# Editing a nanobody against a DUF5071 protein

The target was a DUF5071 domain-containing protein from Planctomycetota, possibly one domain of it: MAIDVREHLPRDKFDIANAEALIALGHPAVSPVLPDLLEWLQDCNWPVSKPIGDFLTTLPNEMAPLIWTVLRGNDHVWKYWCIFRLISTMPADTAEQFRSELARLAEDPTETERQEELHEVAKDALNVLWPSDGG

The starting binder was a nanobody (VHH): QVQLAESGGGLVQPGGSLRLSCSASGGFDSIGIMGWYRQAPGKQRELVASINMKGSRRTNYADSVKGRFTISRDNVEKRVYLEMNNLKPEDTAVYYCNAELVLGEYWGQGTQVTVSS

Modelled complex:
Amino acid sequence: MAIDVREHLPRDKFDIANAEALIALGHPAVSPVLPDLLEWLQDCNWPVSKPIGDFLTTLPNEMAPLIWTVLRGNDHVWKYWCIFRLISTMPADTAEQFRSELARLAEDPTETERQEELHEVAKDALNVLWPSDGG
Amino acid sequence: QVQLAESGGGLVQPGGSLRLSCSASGGFDSIGIMGWYRQAPGKQRELVASINMKGSRRTNYADSVKGRFTISRDNVEKRVYLEMNNLKPEDTAVYYCNAELVLGEYWGQGTQVTVSS
């Protein structure tokens, strides 16, 4: 059976109906468009980002390599929201691959990373994922 | 854990103005997004305005309020405001403050706004 997932990509930041249609199809049907869905988290202030973000949190293993593509890039705003919405909600064993990069962001950010407050969100994520001192 | 308290609601005539305030205590510095939602009787809660508290300071507004409402923040006083101008009867609702953190989401108790002749 053909699955026409690309016809349901949101057309704009208010297109909740198409976002929900993709969510209803679920994994693995939406696997080809997971990178497209992640682009809607470039600003989590957009209405469409909330249902998409909630859905992507249910797929931590599928999203981890896509998140790495963002972390290796230069869009510090997108990195912020990937950490805030996705990495912070992962099971600790899946999140472990990000721990060293979160620690670097928290303690040794570049100037542009600091201006986008990546050190702050990284500290919050570390505290949530690996609470120190029996947290 | 964040506690949110709204104020500034009330009764106003069409064309009037109100300013809602939301104070946040217990964790303000960890809030990533704050916003205002509203719910009229018999309707679903809907986004009115939101503002990024960290990173790029972007705002977003429902189409029905663009040009009339302005969301802003005061990080010293740990507050977010909604300036509502040119109010219309369809703006009548309970307005709720919302805060999103890495760990969870918090809501205020709501403040009533009534726009009536």

Residues are numbered sequentially along each chain, not by an antibody scheme. The target's site included a loop bearing Cys44 and Asn45 and a largely hydrophobic helical surface with Tyr80, Trp81, Phe84 and Val128. Its charged residues included Lys13, Lys50, Arg85, Glu116, Glu117 and Asp124. All three of the nanobody's binding loops, CDR1, CDR2 and CDR3, touched the site.

All structures and outcomes here were predicted rather than measured, and real binding may differ.

## Ile33Pro + Leu103Phe

Ile33Pro + Leu103Phe left the modelled interaction essentially unchanged, and the starting design was retained. In CDR1, proline kept isoleucine's contacts with the target's Cys44 and Trp81 and added Asn45. In CDR3, phenylalanine lay against target Val128 as leucine had, so the larger ring found no new partner.

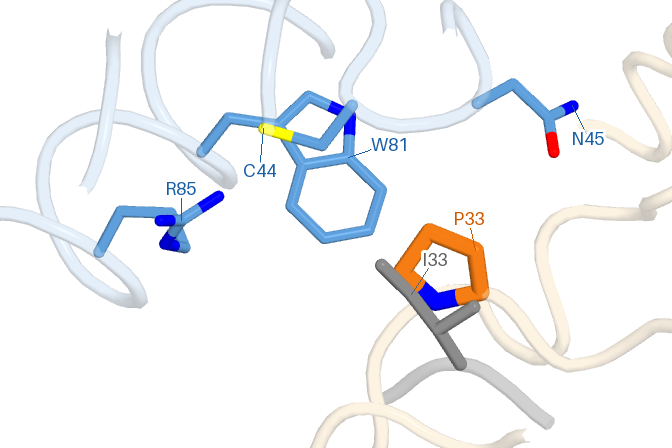
Ile33Pro is shown with the old side chain gray, the new one orange, and target Cys44, Asn45, Trp81 and Arg85 blue. These views use one predicted model apiece and draw its polar contacts as dashes; the text goes by what most predictions agree on, which may be fewer bonds.

## Asn52Thr + Val102Ile

With Asn52Thr + Val102Ile the modelled interaction grew stronger, and this variant became the best design so far. Thr52 in CDR2 gave up a hydrogen bond to target Asp43 but stayed against Asn45 and Trp81. Ile102 in CDR3 kept valine's contacts with target Phe84, Ser88 and Val128 and also reached Asp124. Its extra carbon may have filled this surface better, although neither edit was tested alone.

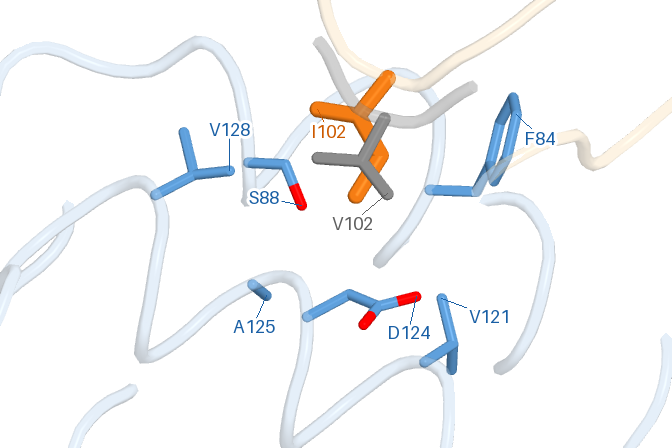
Val102Ile is shown with target Phe84, Ser88, Asp124 and Val128.

## Gly32Pro + Glu100Leu

Gly32Pro + Glu100Leu weakened the modelled interaction and was discarded. Gly32 in CDR1 had only grazed target Trp81 and Phe84, whereas proline pressed against both and Tyr80. In CDR3, Leu100 exchanged salt bridges with target Lys50 and Arg85 for contact with Phe84. Either proline's rigid ring or the lost charge could have been responsible, and this variant could not separate them.

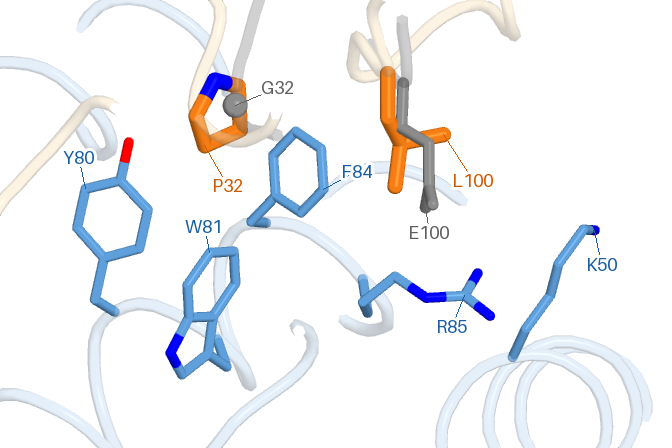
Gly32Pro and Glu100Leu are shown with target Lys50, Tyr80, Trp81, Phe84 and Arg85.

## Ser56Thr + Glu100Leu

Ser56Thr + Glu100Leu gave a stronger modelled interaction, and both edits were carried forward. Thr56 in CDR2 lost serine's hydrogen bond to target Glu116. Leu100 again traded the salt bridges for target Phe84, a natural partner for a nonpolar side chain, while the binder's framework Tyr37 gained a hydrogen bond to target Lys50. Glutamate was evidently dispensable, which made proline the likelier cause of the previous setback.

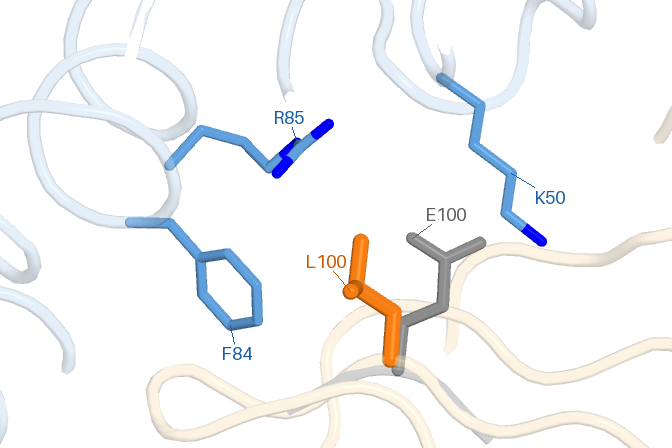
Glu100Leu is shown with target Lys50, Phe84 and Arg85.

## Ser30Asn + Ser50Arg

After Ser30Asn + Ser50Arg, the modelled interaction was far weaker than in the best design so far, and neither edit was kept. Position 30 in CDR1 lost its hydrogen bond to target Asp124. In CDR2, Ser50 had hydrogen-bonded to target Asn45, whereas arginine bonded to the backbone of Cys44. Binder Tyr37 also lost its bond to target Lys50. A long, charged side chain probably suited the space beside the target loop poorly, though both edits removed polar contacts.

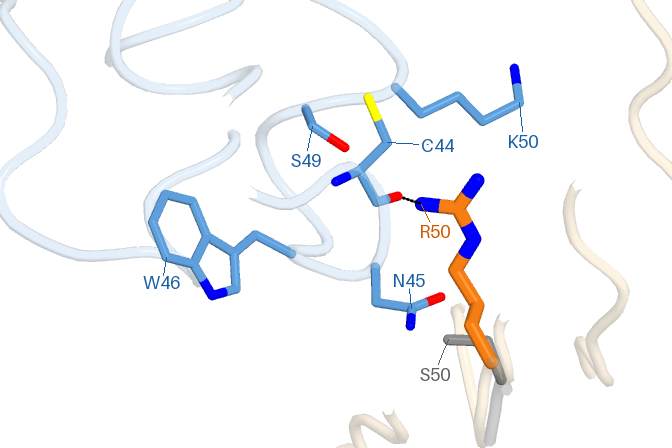
Ser50Arg is shown with target Cys44, Asn45, Trp46 and Lys50.

## Ile102Trp

The single edit Ile102Trp made the modelled interaction weaker, so isoleucine stayed. Tryptophan touched target Phe84, Ser88 and Val128 but left Asp124. Despite gains elsewhere, binder Leu100 lost target Phe84 and binder Leu103 lost target Val128, suggesting that the bulky ring displaced its CDR3 neighbours.

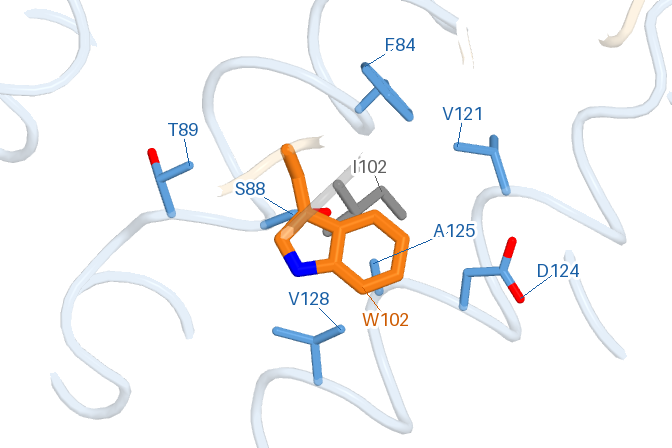
Ile102Trp is shown with target Phe84, Ser88, Asp124 and Val128.

## Thr52Ile

Thr52Ile produced a weaker modelled interaction and was dropped. Isoleucine kept contact with target Asn45 and added Trp81, and binder Lys54 gained a salt bridge to target Glu117. However, binder Tyr37 lost its hydrogen bond to target Lys50. That loss, or the removal of a hydroxyl beside a polar loop, may have outweighed the gains.

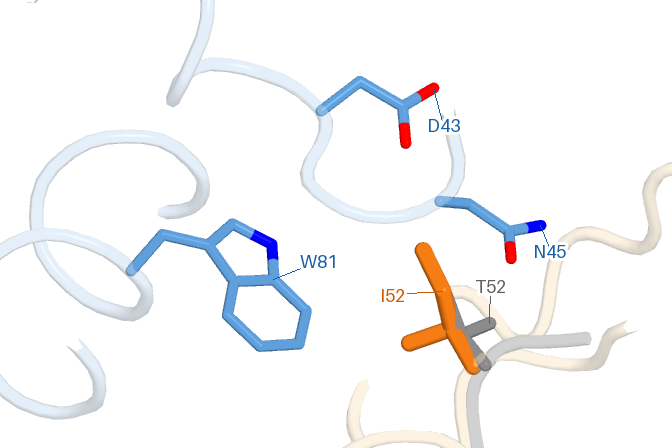
Thr52Ile is shown with target Asp43, Asn45 and Trp81.

## Ile33Leu + Arg57Ile

Ile33Leu + Arg57Ile strengthened the modelled interaction, giving a new best design so far. Leucine, which branches farther from the backbone, kept target Cys44 and Trp81 and added Asn45. Position 57 in CDR2 had no lasting target contact before or after. Binder Lys54 gained a salt bridge to target Glu117, although binder Lys66 came near the like-charged target Lys13. The benefit could have come from leucine's fit or an indirect effect on CDR2.

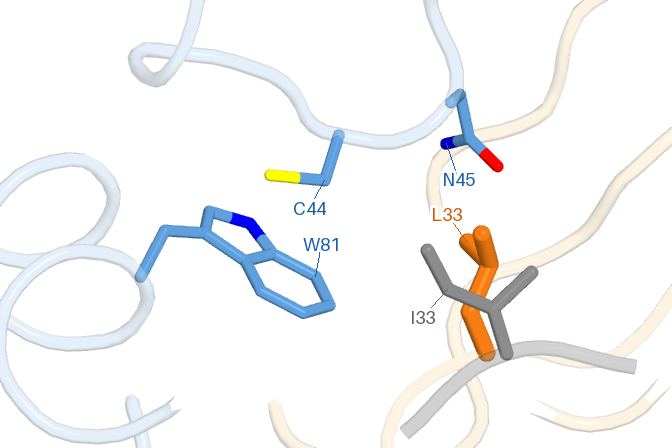
Ile33Leu is shown with target Cys44, Asn45 and Trp81.

## Ile102Val + Glu105Gln

With Ile102Val + Glu105Gln, the modelled interaction became much weaker, and the variant was rejected. The shorter valine held target Phe84 but lost Ser88 and Asp124. In CDR3, neutral Gln105 replaced a salt bridge to target Lys50 with a hydrogen bond, and binder Lys54 lost its salt bridge too. Reduced packing and reduced charge pairing may both have contributed.

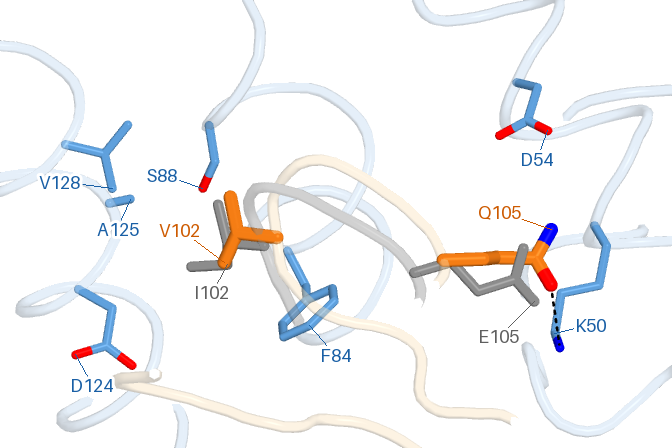
Ile102Val and Glu105Gln are shown with target Lys50, Phe84, Ser88 and Asp124.

## Leu33Phe + Lys54Asn

Leu33Phe + Lys54Asn left the modelled interaction weaker and was set aside. Phenylalanine touched target Cys44 and Asn45 but no longer Trp81. In CDR2, Asn54 gained a hydrogen bond to target Tyr80 but could not keep the salt bridge to Glu117. The lost charge and the ring's shape were both plausible causes.

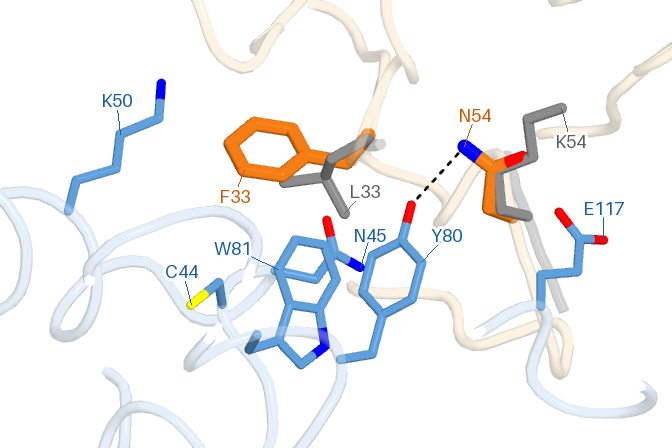
Leu33Phe and Lys54Asn are shown with target Cys44, Asn45, Tyr80, Trp81 and Glu117.

## Gly32Ile + Ser50Leu

Gly32Ile + Ser50Leu sharply weakened the modelled interaction, and the best design so far stood. The variant could not be placed reliably on the target, so its contacts were unknown. Isoleucine may have crowded target Tyr80, Trp81 and Phe84, which glycine had skimmed, and leucine lacked the hydroxyl that serine had offered target Asn45.

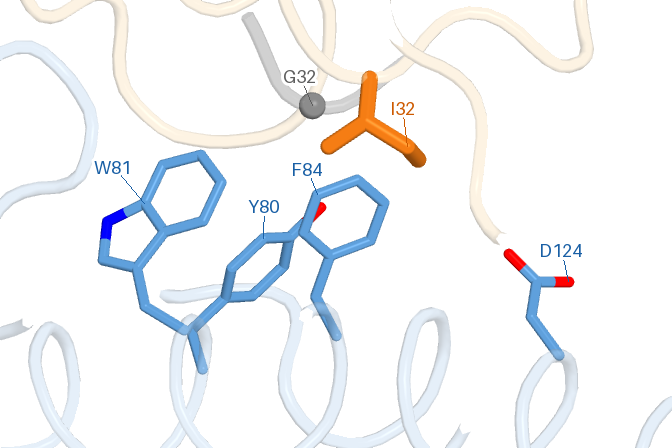
Gly32Ile is shown with target Tyr80, Trp81, Phe84 and Asp124.

## Asp29Thr + Ile102Phe

The variant Asp29Thr + Ile102Phe had a weaker modelled interaction and was not kept. Position 29 in CDR1 only brushed target Asp124 with either residue. Phe102 retained target Phe84, Ser88 and Asp124 and added Val121, Ala125 and Val128. These broader contacts did not explain the result, but the earlier tryptophan also suggested that a ring was unsuitable here.

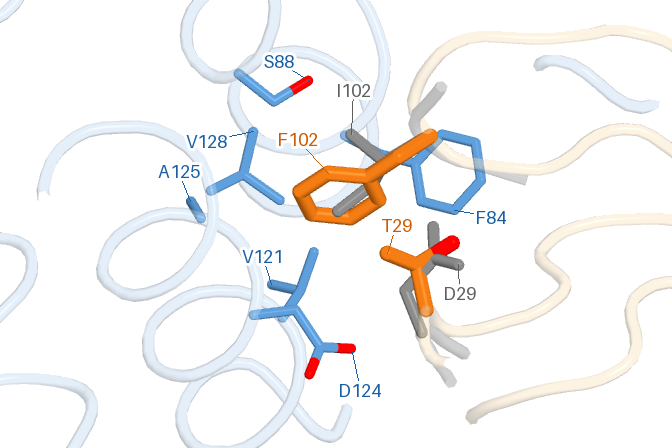
Asp29Thr and Ile102Phe are shown with target Phe84, Ser88, Val121, Asp124 and Val128.

## Gly32Leu + Ile102Thr

Gly32Leu + Ile102Thr made the modelled interaction far weaker, and both edits were discarded. No dependable arrangement of the complex emerged. Judging from the earlier structure, leucine added bulk beside the target's aromatic rings, while threonine put a hydroxyl where isoleucine had met target Phe84. Either could have disrupted the fit.

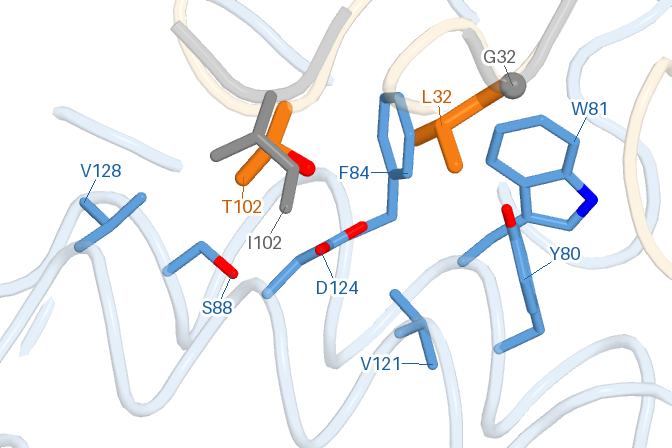
Gly32Leu and Ile102Thr are laid onto the earlier design's pose, with target Tyr80, Trp81, Phe84, Ser88 and Asp124.

## Asp29Lys + Gly32Trp

Under Asp29Lys + Gly32Trp the modelled interaction weakened greatly, so the variant was dropped. Lys29 lost even aspartate's faint contact with target Asp124. Trp32 spread across target Tyr80, Phe84, Glu120, Val121 and Asp124, but the binder's Ser30, Leu33 and Lys54 lost contacts with target Asp124, Cys44 and Glu117, respectively. The large ring probably made room for itself at their expense.

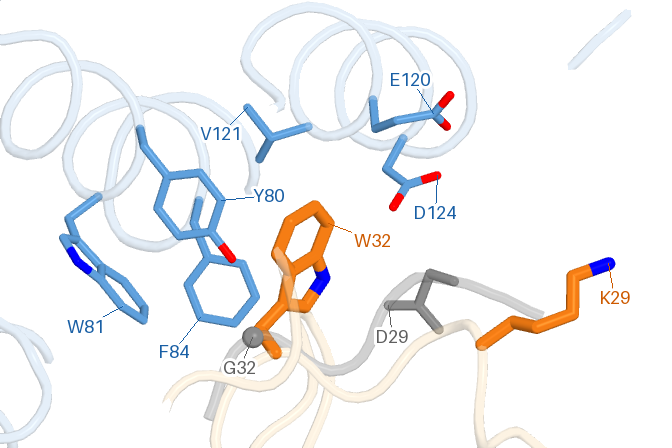
Asp29Lys and Gly32Trp are shown with target Tyr80, Trp81, Phe84, Glu120 and Asp124.

## Ser30Lys

Ser30Lys alone made the modelled interaction stronger and was carried forward. Serine had hydrogen-bonded to target Asp124, whereas lysine lay against it and formed a salt bridge. Pairing a long, positive side chain with this carboxylate probably supplied the gain, even though binder Leu33 lost contact with target Trp81.

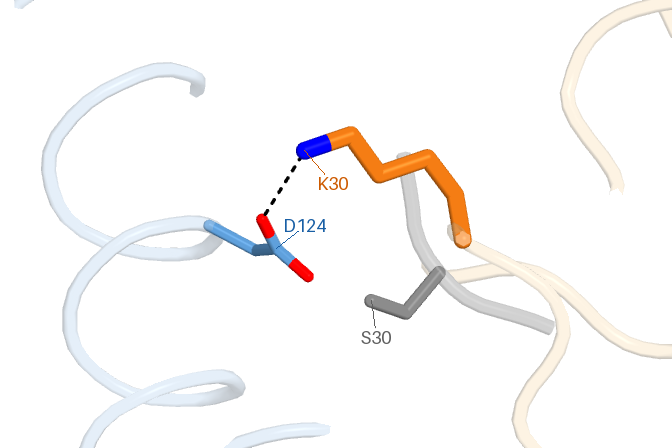
Ser30Lys is shown with target Asp124.

## Leu33Gly + Ser50Gly

Leu33Gly + Ser50Gly yielded a weaker modelled interaction than the best design so far and was rejected. Position 33 lost its close packing with target Cys44 and Asn45, and binder position 50 lost its hydrogen bonds to Asn45. Removing both side chains probably loosened the hold on the target loop.

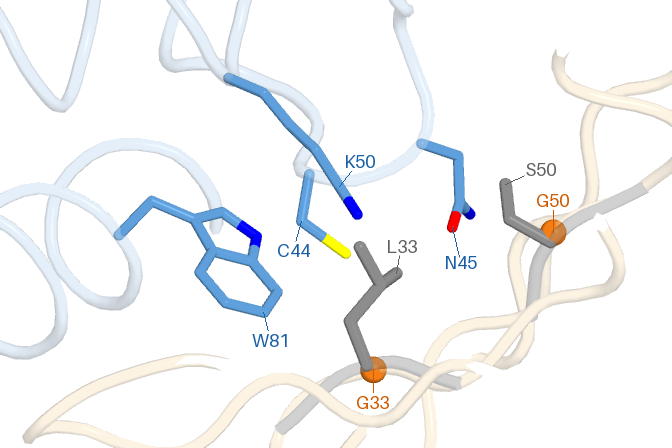
Leu33Gly and Ser50Gly are shown with target Cys44, Asn45, Lys50 and Trp81.

## Leu101Val + Ile102Leu

With Leu101Val + Ile102Leu the modelled interaction stayed about level, and the edits were not adopted. Position 101 in CDR3 made only glancing contact with target Phe84 in either form. Leu102 kept target Phe84, Ser88 and Asp124 and exchanged Val128 for Ala125, suggesting that an aliphatic side chain of equal size could serve similarly.

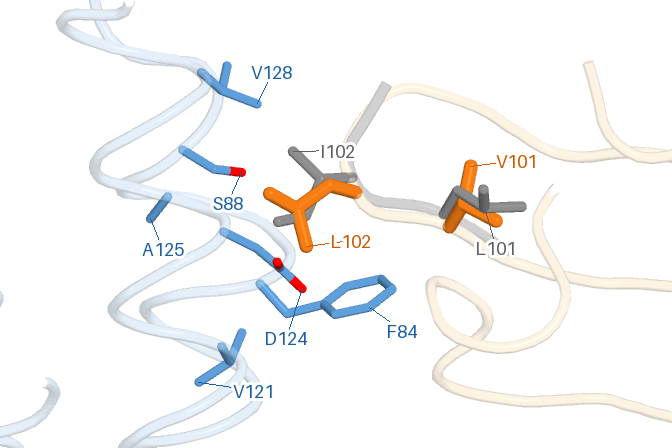
Leu101Val and Ile102Leu are shown with target Phe84, Ser88, Asp124, Ala125 and Val128.

## Gly32Leu + Gly55Thr

Gly32Leu + Gly55Thr led to a much weaker modelled interaction and was discarded. The binder's placement was too uncertain to assign contacts. Gly55 in CDR2 had made a backbone hydrogen bond to target Glu117, and threonine may have disfavoured the loop shape this required. Leu32 again risked crowding the target's aromatic surface.

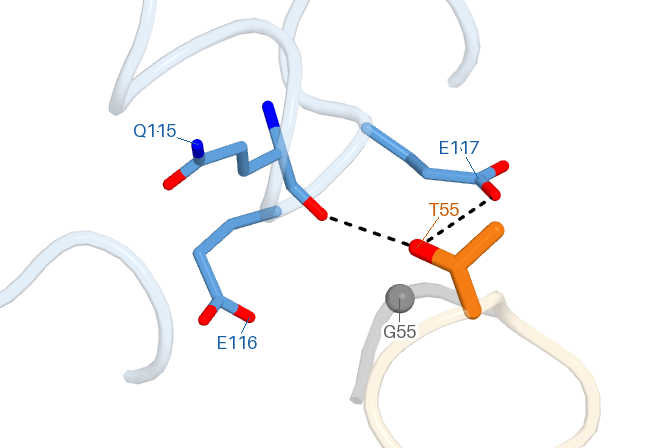
Gly55Thr is shown with target Gln115, Glu116 and Glu117.

## The final design and what the target wants

The best design overall carried Ser30Lys + Ile33Leu + Asn52Thr + Ser56Thr + Arg57Ile + Glu100Leu + Val102Ile. Its modelled interaction was far stronger than the starting design's, and its interface was predicted with confidence.

Final sequence: QVQLAESGGGLVQPGGSLRLSCSASGGFDKIGLMGWYRQAPGKQRELVASITMKGTIRTNYADSVKGRFTISRDNVEKRVYLEMNNLKPEDTAVYYCNALLILGEYWGQGTQVTVSS

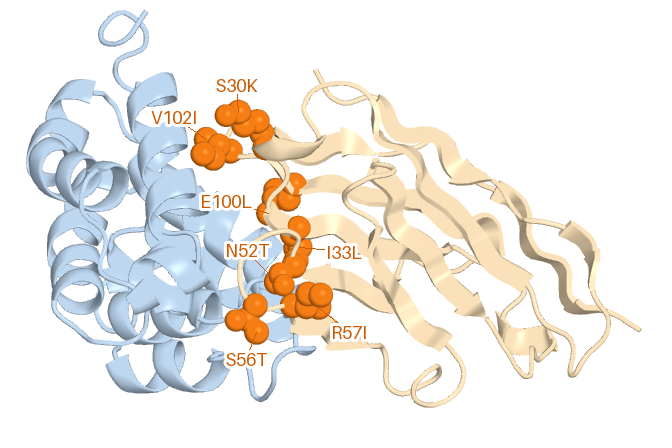
The final complex is shown with the target pale blue, the binder pale orange and the side chains changed from the start as orange spheres.

The predictions favored medium-sized aliphatic side chains on the target's helical surface: binder Leu100 against Phe84, binder Leu103 against Val128, and isoleucine or leucine at 102 spanning target Phe84, Ser88 and Asp124. At the target's Cys44 and Asn45 loop, they favored packing from binder Leu33 and a small hydrogen-bonding serine at 50, supported by bonds from the binder's Ile51, Arg58 and Asn60.

Around these contacts, the predictions favored complementary charges. Binder Lys30 paired with target Asp124, the only gain isolated by a single edit. Binder Glu105 paired with target Lys50, binder Arg58 paired with target Glu116, and binder Lys54 lay against target Glu117.

The predictions argued against aromatic rings at binder position 102, isoleucine at 52, and replacing Gly32 or Ser50. Every variant that changed either of the last two fared worse, though always alongside a second edit. Side chains that fitted the available space generally fared better than bulkier ones that touched more of the target.